# Side-chain replacements in a minibinder against a coiled coil domain-containing protein

The starting design was a minibinder of 87 residues, folded into three helices and set against the largely helical surface of its target, a coiled coil domain-containing protein.

Starting design: SIEEQNKELKEDVRALIKESRKQLKELKKVSSPKIVKAHKAFLKIGKKMRRKARKEKNPKKKRHKLLDTKIFLFPLNFAAFMMLLAN

Target sequence, which may be a single domain of the protein: MNRDDYVEKMKAKLDEWNAEIDKLQAQAKDAEEETKAKYEAQLAEMRKQRDEAHAKMKEAQSATDAAWDDMQKGIQDAWENISDSFQKAWKRFQ

Computed backbone of the complex, before any changes:
């Protein structure tokens, strides 16, 4: 996949995720106080993962062509880290 | 109303599971067995959470279970999207 196509698709996906995070926050607003704290922690983790993905998109935008080729491998490795981080956060609140 | 909130949450969860199944098929084509196994395990957990929410009769408890399911599945689908986009 070329860099411009990656950046375009990532921008669209991040816009979708921002809207969904806001929707989740609104949907959780009427929850009981203990439950609100749980959901705020999960939403904070989701925002952190969004910020990390946005940073990766910015790196791709500014990369040389050689650096872009190396970054594609690193993006796959980043998925495992994001998945592990979410799993650990979820287990803490089960 | 809570009934309207639960209807929307059920639709949201259904869409997330459908997307996650589609992503699993694509991950099998391009990703390591370790990544595929992890995604499959998370999807199984999300499906179980939805089944528990569907059985819940109390509307407030049902909303809680549906929100849990949505918040669990959403990052899973995001991570899978990131992986697929890189390939």

The binder's third helix formed most of the interface. Its L67, I71, F74 and F78 lay along a surface that included target W17, L24, Y39 and M46, while its F72, A79 and M83 met target W79, F86 and W90. The second helix also reached target W79 and W90, and acidic residues on the first paired with target K13 and K23.

All structures and outcomes described here were computed, and none has been tested by experiment. Each round made one or more replacements in the running best, initially the starting design, and compared the variant with it.

## Round 1: E19Y

Binder E19, on the first helix, formed a salt bridge with target K13 and was replaced by tyrosine. On assessment, the variant was predicted to perform like the running best, and it was not kept.

The tyrosine only grazed target K13, and binder K70 no longer rested against target E20. The salt bridge at position 19 apparently contributed little, as is common for charge pairs that compete with water.

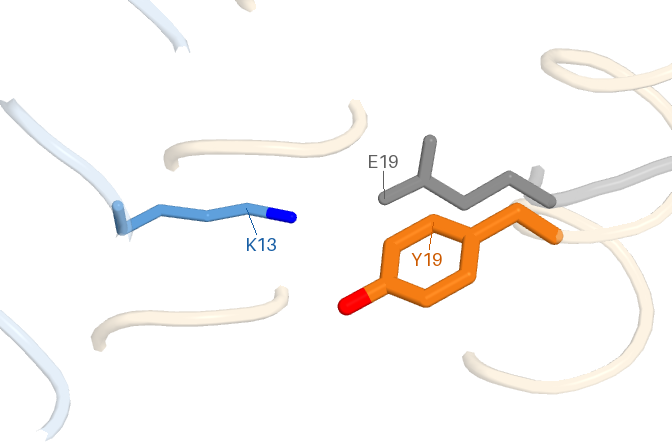
E19Y beside target K13, with the old side chain in gray, the new one in orange and the target in blue. Each close-up shows one of several predicted models, with close polar atoms joined by dashes; the text follows the consensus of the predictions, so the two can differ.

## Round 2: F78R

Arginine replaced binder F78, a third-helix residue whose ring lay against target W17 and A53. Checked in silico, the replacement looked like an even trade, and the running best stood.

The arginine kept contact with target W17, lay along Q49, and hydrogen-bonded to Q49 and the backbone of M46. Elsewhere, binder R63 engaged target D30, while binder E19 lost its salt bridge. Arginine has a hydrocarbon stem beneath its charged tip, and that stem may have stood in for the ring.

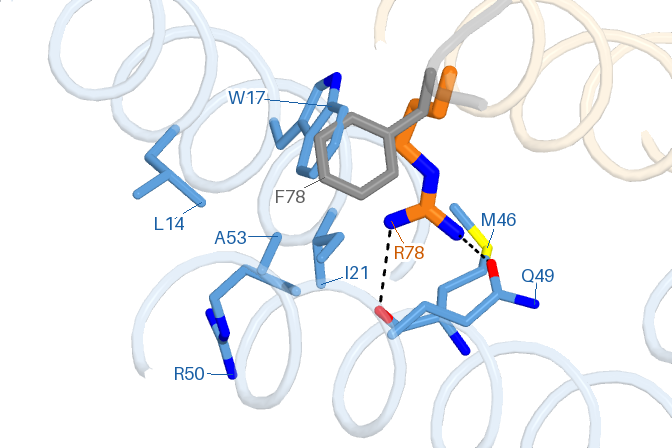
F78R among target residues including W17, M46, Q49 and A53.

## Round 3: E19R, K70F and M82R

Binder E19, the partner of target K13, became arginine, as did binder M82, which touched target M10 from the third helix. Phenylalanine replaced binder K70, which lay against target L24, formed a salt bridge with E20 and hydrogen-bonded to Q27. Following these replacements, the complex was predicted to be far less stable, and all were discarded.

The binder could not be placed reliably, so there were no new contacts to interpret. Removing the lysine's polar interactions or putting a charge against a methionine could each have been costly, but the effects could not be separated.

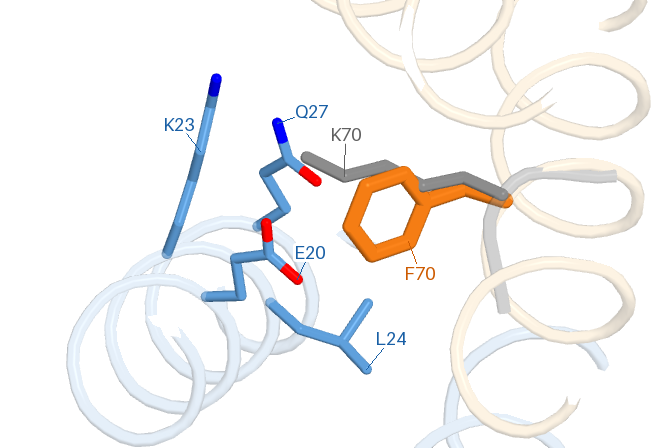
K70F with target E20, K23, L24 and Q27.

## Round 4: D12R and L67M

Binder D12, on the first helix, paired with target K23 and hydrogen-bonded to Q27, though it lay near the like charge of E20. It became arginine, while binder L67, touching target Q27 and Y39 from the third helix, became methionine. With both present, the binder's hold was expected to loosen, and neither was kept.

The arginine formed salt bridges with target E16 and E20, and the methionine exchanged target Y39 for L24. Binder E8 and L9 lost their contacts with target K23 and Q27. The new charge pairs may have been poor compensation for those around K23, although the methionine could also have been responsible.

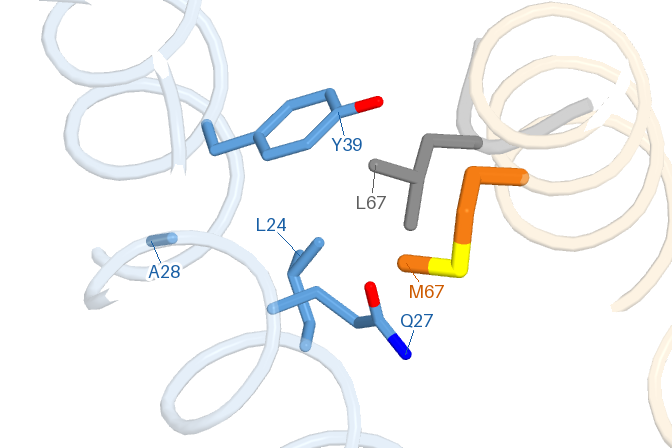
L67M with target L24, Q27, A28 and Y39.

## Round 5: A80V and L85R

Toward the end of the third helix, binder A80, which scarcely reached target W79, became valine. Binder L85, nestled among target M1, Y6, K9 and M10, became arginine. In summary, the pair was a predicted setback and was dropped.

The valine made fuller contact with target W79, but the arginine lost target M10, and binder E19 lost its salt bridge. A positive charge probably suited this partly nonpolar patch beside target K9 poorly, though the arginine was not tested alone.

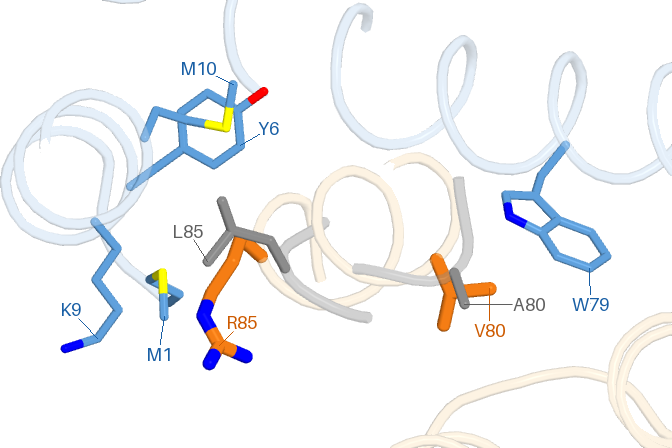
L85R and A80V with target M1, Y6, K9, M10 and W79.

## Round 6: D12Y and L76F

Tyrosine replaced binder D12, the partner of target K23 and Q27, and phenylalanine replaced binder L76, which brushed target W79 from the third helix. When assessed, the variant was predicted to underperform the running best, which stayed unchanged.

The tyrosine hydrogen-bonded to target E20 in place of the aspartate's former partners, and the phenylalanine still only brushed W79. Binder E8, L9 and E19 each lost contact of some kind. Both variants lacking D12 had now fared worse, suggesting that its pairing with target K23 mattered, although each carried a second replacement.

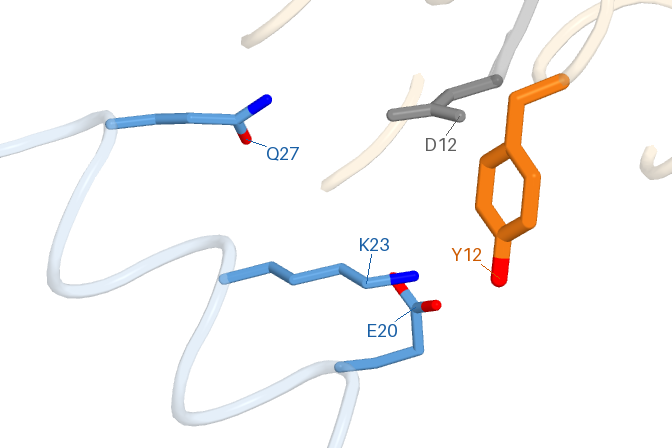
D12Y with target E20, K23 and Q27.

## Round 7: F78M

Binder F78, lying against target W17 and A53, was this time replaced by methionine. Checked in silico, it looked like an upgrade, and F78M entered the running best.

The methionine retained target W17 and reached M46 and Q49 instead of A53. Binder F81 also settled against target W17, and binder D68 against target Y39. A flexible chain probably fitted this space better than a rigid ring. Arginine had reached similar neighbours without a net gain, perhaps because partly burying its charge offset the fit.

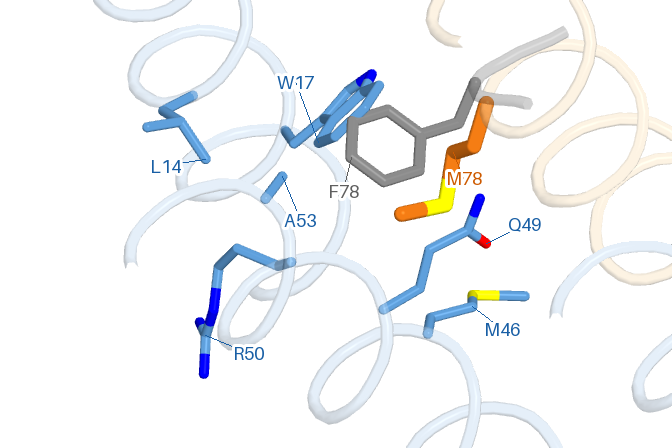
F78M among target residues including W17, M46, Q49 and A53.

## Round 8: F72M

Methionine next replaced binder F72, on the third helix, which in the running best leaned on target W90. Following the replacement, the modelled complex was about equally stable, so phenylalanine stayed.

The methionine touched the same tryptophan and found no further partner. Either nonpolar side chain seemed able to cover this surface, and flexibility alone brought no evident advantage.

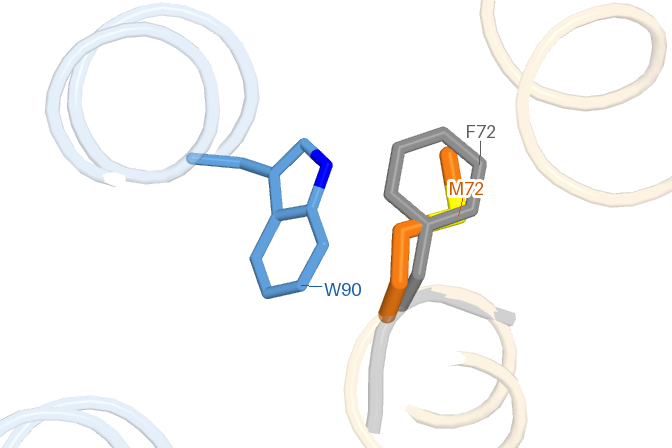
F72M beside target W90.

## Round 9: F42Y

Binder F42, on the second helix, rested against target Q87 and became tyrosine. With the tyrosine present, the binder's hold was expected to stay much the same, and it was not adopted.

The ring still met target Q87, and its added hydroxyl made no hydrogen bond to the target. Apart from small shifts along the third helix, the interface seemed indifferent to the extra polar group.

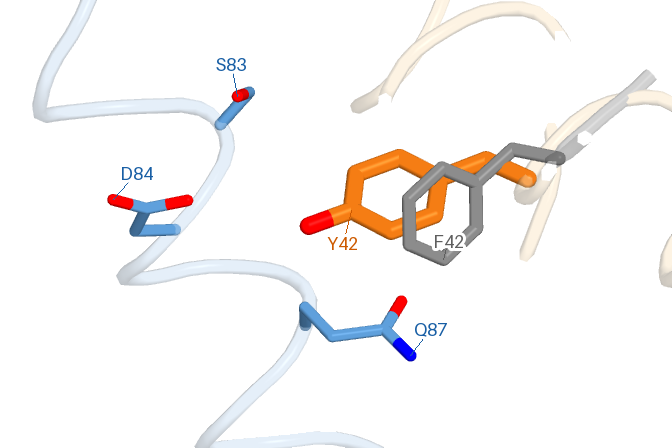
F42Y with target S83, D84 and Q87.

## Round 10: S31A and I71M

Binder S31, a loop residue without lasting target contact, became alanine. Binder I71, set against target L24, Y39 and Q42 on the third helix, became methionine. The prediction amounted to an improvement, and both joined F78M in the running best.

The alanine likewise stayed clear of the target. The methionine kept the isoleucine's partners, added target L43 and F93, and made a backbone hydrogen bond with Q42. Binder F74 gained target L24, while binder D12 lost its hydrogen bond and E19 its salt bridge. The longer reach of an unbranched chain was the likeliest explanation, but an effect of alanine on the loop could not be excluded.

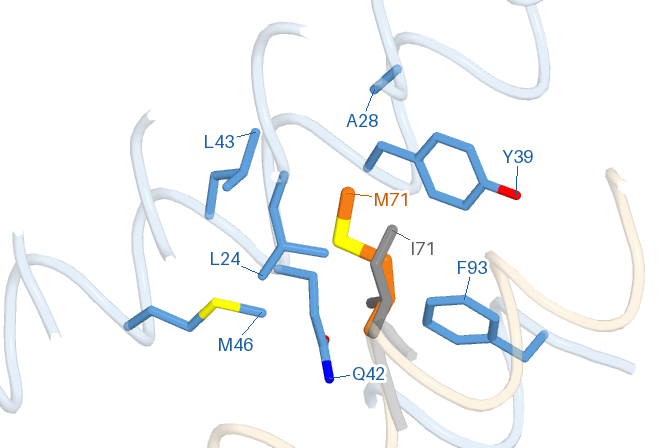
I71M among target residues including L24, Y39, Q42, L43 and F93.

## Round 11: L67S and F74H

On the third helix, serine replaced binder L67, which touched target Q27, A28 and Y39. Histidine replaced binder F74, which lay among target W17, E20, L24 and M46. On assessment, the variant was predicted to fall far short of the running best and was rejected.

No dependable arrangement of the complex emerged. Both replacements put smaller, more polar side chains in the middle of the interface, so lost hydrophobic burial was a plausible cause, with the share of each unknown.

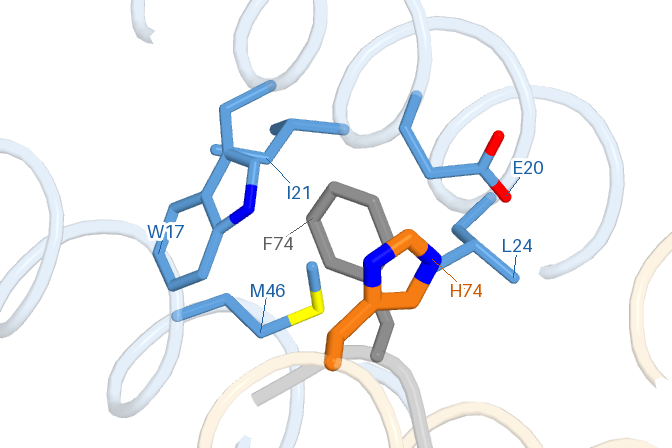
F74H with target W17, E20, I21, L24 and M46.

## Round 12: M83V

Binder M83, late in the third helix, lay on target W79 and was shortened to valine. The in silico check suggested no real difference, and methionine remained for the time being.

Valine preserved the contact with target W79, and nothing shifted elsewhere. A short nonpolar side chain appeared sufficient here.

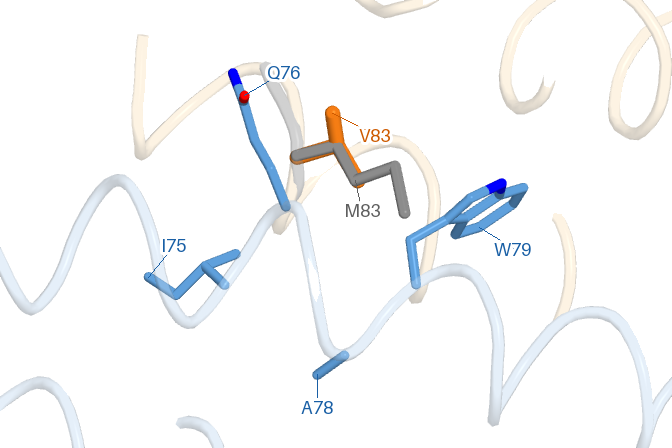
M83V with target I75, Q76, A78 and W79.

## Round 13: I45V and D68S

Binder I45, touching target W90 from the second helix, became valine. Serine replaced binder D68, which formed a salt bridge with target K38, hydrogen-bonded to Y39 and lay against Y39 and F93. Following both replacements, the computed stability of the complex was about the same, and neither was retained.

The valine hardly reached target W90. The serine lost the salt bridge but kept the hydrogen bond to target Y39 and the contact with F93, suggesting that the charge was dispensable.

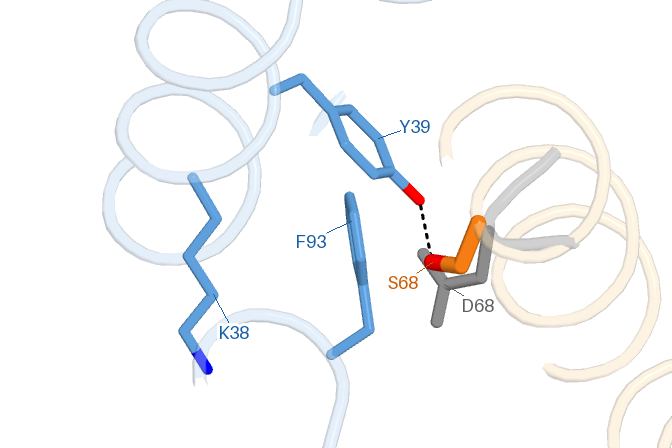
D68S with target K38, Y39 and F93.

## Round 14: K70L and A86R

Leucine replaced binder K70, which bonded to target E20 and Q27, lay against L24 and sat near the like charge of K23. Arginine replaced binder A86, which just reached target Q72 from the end of the third helix. With these in place, the binder's hold was predicted to loosen greatly, and both were discarded.

The leucine kept only target L24. The arginine touched target I75 but brought its charge close to K56. Lost polar bonds and new repulsion could both have contributed. Each variant lacking K70 had fared far worse, although neither isolated that position.

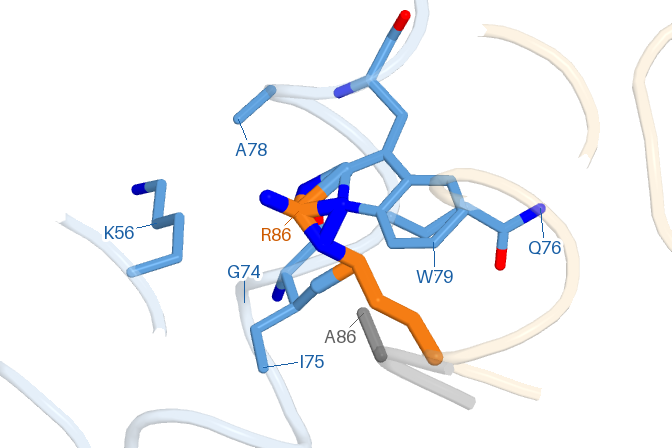
A86R among target residues including K56, I75, Q76 and W79.

## Round 15: H64Q, F81E and M83V

Three third-helix residues changed together. Binder H64, against target T35, became glutamine; binder F81, against target K13 and W17, became glutamate; and binder M83, against target W79, became valine. Taken together they were a predicted improvement, and all entered the running best.

The glutamine hydrogen-bonded to target T35 and made a backbone hydrogen bond with Y39. The glutamate kept the ring's neighbours, and the valine touched target Q76 as well as W79. Binder S32 and A86 gained hydrogen bonds to target E80 and Q72, respectively.

Since M83V alone had been neutral, the gain probably involved the other replacements. The new hydrogen bonds may have helped, as may a negative charge near target K13, although no salt bridge formed there.

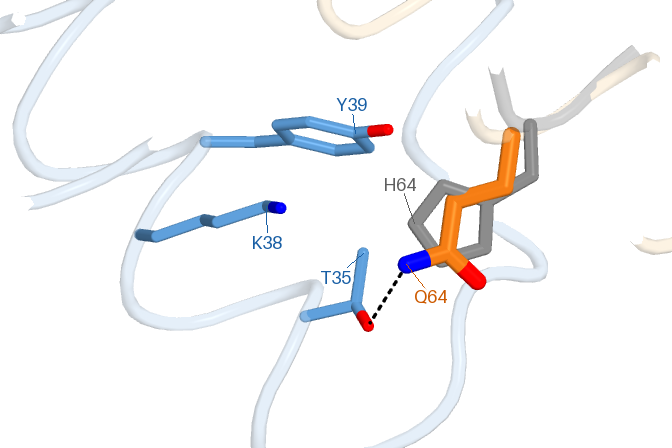
H64Q with target T35, K38 and Y39.

## Round 16: R63K

Binder R63, on the third helix, formed a salt bridge with target D30 and a hydrogen bond to the backbone of Q27. It was replaced by lysine. Checked computationally, the change looked neutral, and arginine stayed.

The lysine lost those bonds and only skimmed target Q27. However, binder E8, D12 and L67 gained contacts with target K23, Q27 and A28, respectively, which may have compensated.

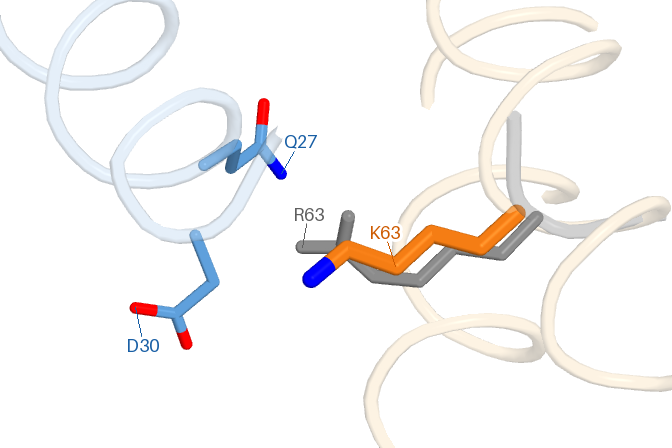
R63K with target Q27 and D30.

## Round 17: D68A and L85A

Alanine replaced both binder D68, which engaged target K38, Y39 and F93, and binder L85, which lay among target Y6, K9, M10 and K13. In summary, this was a neutral change in the prediction, and it was not carried forward.

Binder A68 kept only target F93, while A85 still touched target Y6, K9 and M10. Other contacts were both gained and lost. Position 68 again seemed not to need its charge. The tolerance of alanine at 85 suggested that any harm from arginine there had come from charge or bulk more than from losing leucine.

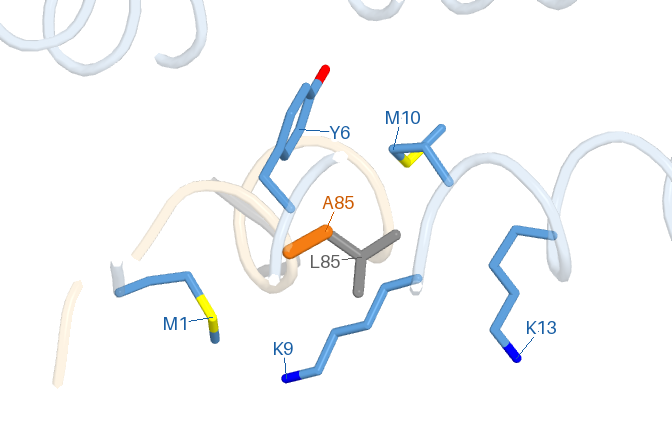
L85A with target M1, Y6, K9, M10 and K13.

## The final design and what the target favors

The best design overall came from round 15 and carried S31A, H64Q, I71M, F78M, F81E and M83V. It was predicted to be far better than the start, and its interface was modelled with confidence.

Final sequence: SIEEQNKELKEDVRALIKESRKQLKELKKVASPKIVKAHKAFLKIGKKMRRKARKEKNPKKKRQKLLDTKMFLFPLNMAAEMVLLAN

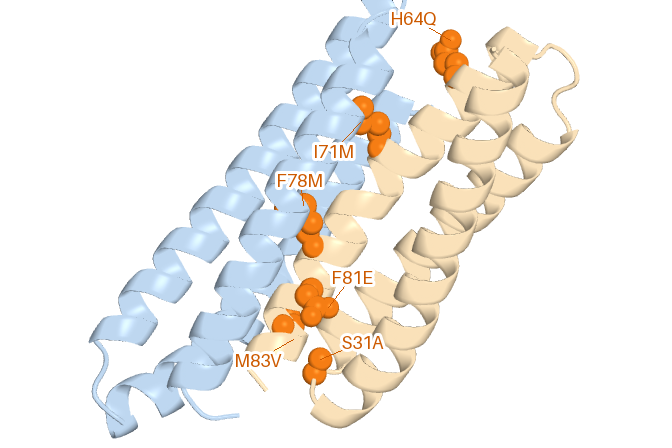
The whole final complex, with the target in pale blue, the binder in pale orange and the side chains that differ from the start as orange spheres.

The predictions favor an interface carried by a nonpolar stripe on the binder's third helix. Methionine at 78, against target W17, M46 and Q49, has the clearest support because it was tested alone. Combined replacements point to methionine at 71, reaching target L43 and F93, and to keeping leucine at 67 and phenylalanine at 74.

Around that stripe, the predictions favor polar side chains matched to their neighbours: binder D12 by target K23, binder K70 by target Q27, binder Q64 by target T35, and possibly binder E81 by target K13. These preferences also rest on grouped replacements. Binder positions 19, 42, 45, 63, 68, 72 and 83 appear more permissive, and 85 accepts a small nonpolar residue as well as leucine.

The predictions argue against small or polar residues at binder positions 67 and 74 together, nonpolar residues at 70, bulky replacements for D12, and arginine at 82, 85 or 86. Extra salt bridges did not ensure a better outcome. The favored binder fits flexible hydrophobic side chains against the target's nonpolar surface while keeping its polar contacts with target K23 and Q27.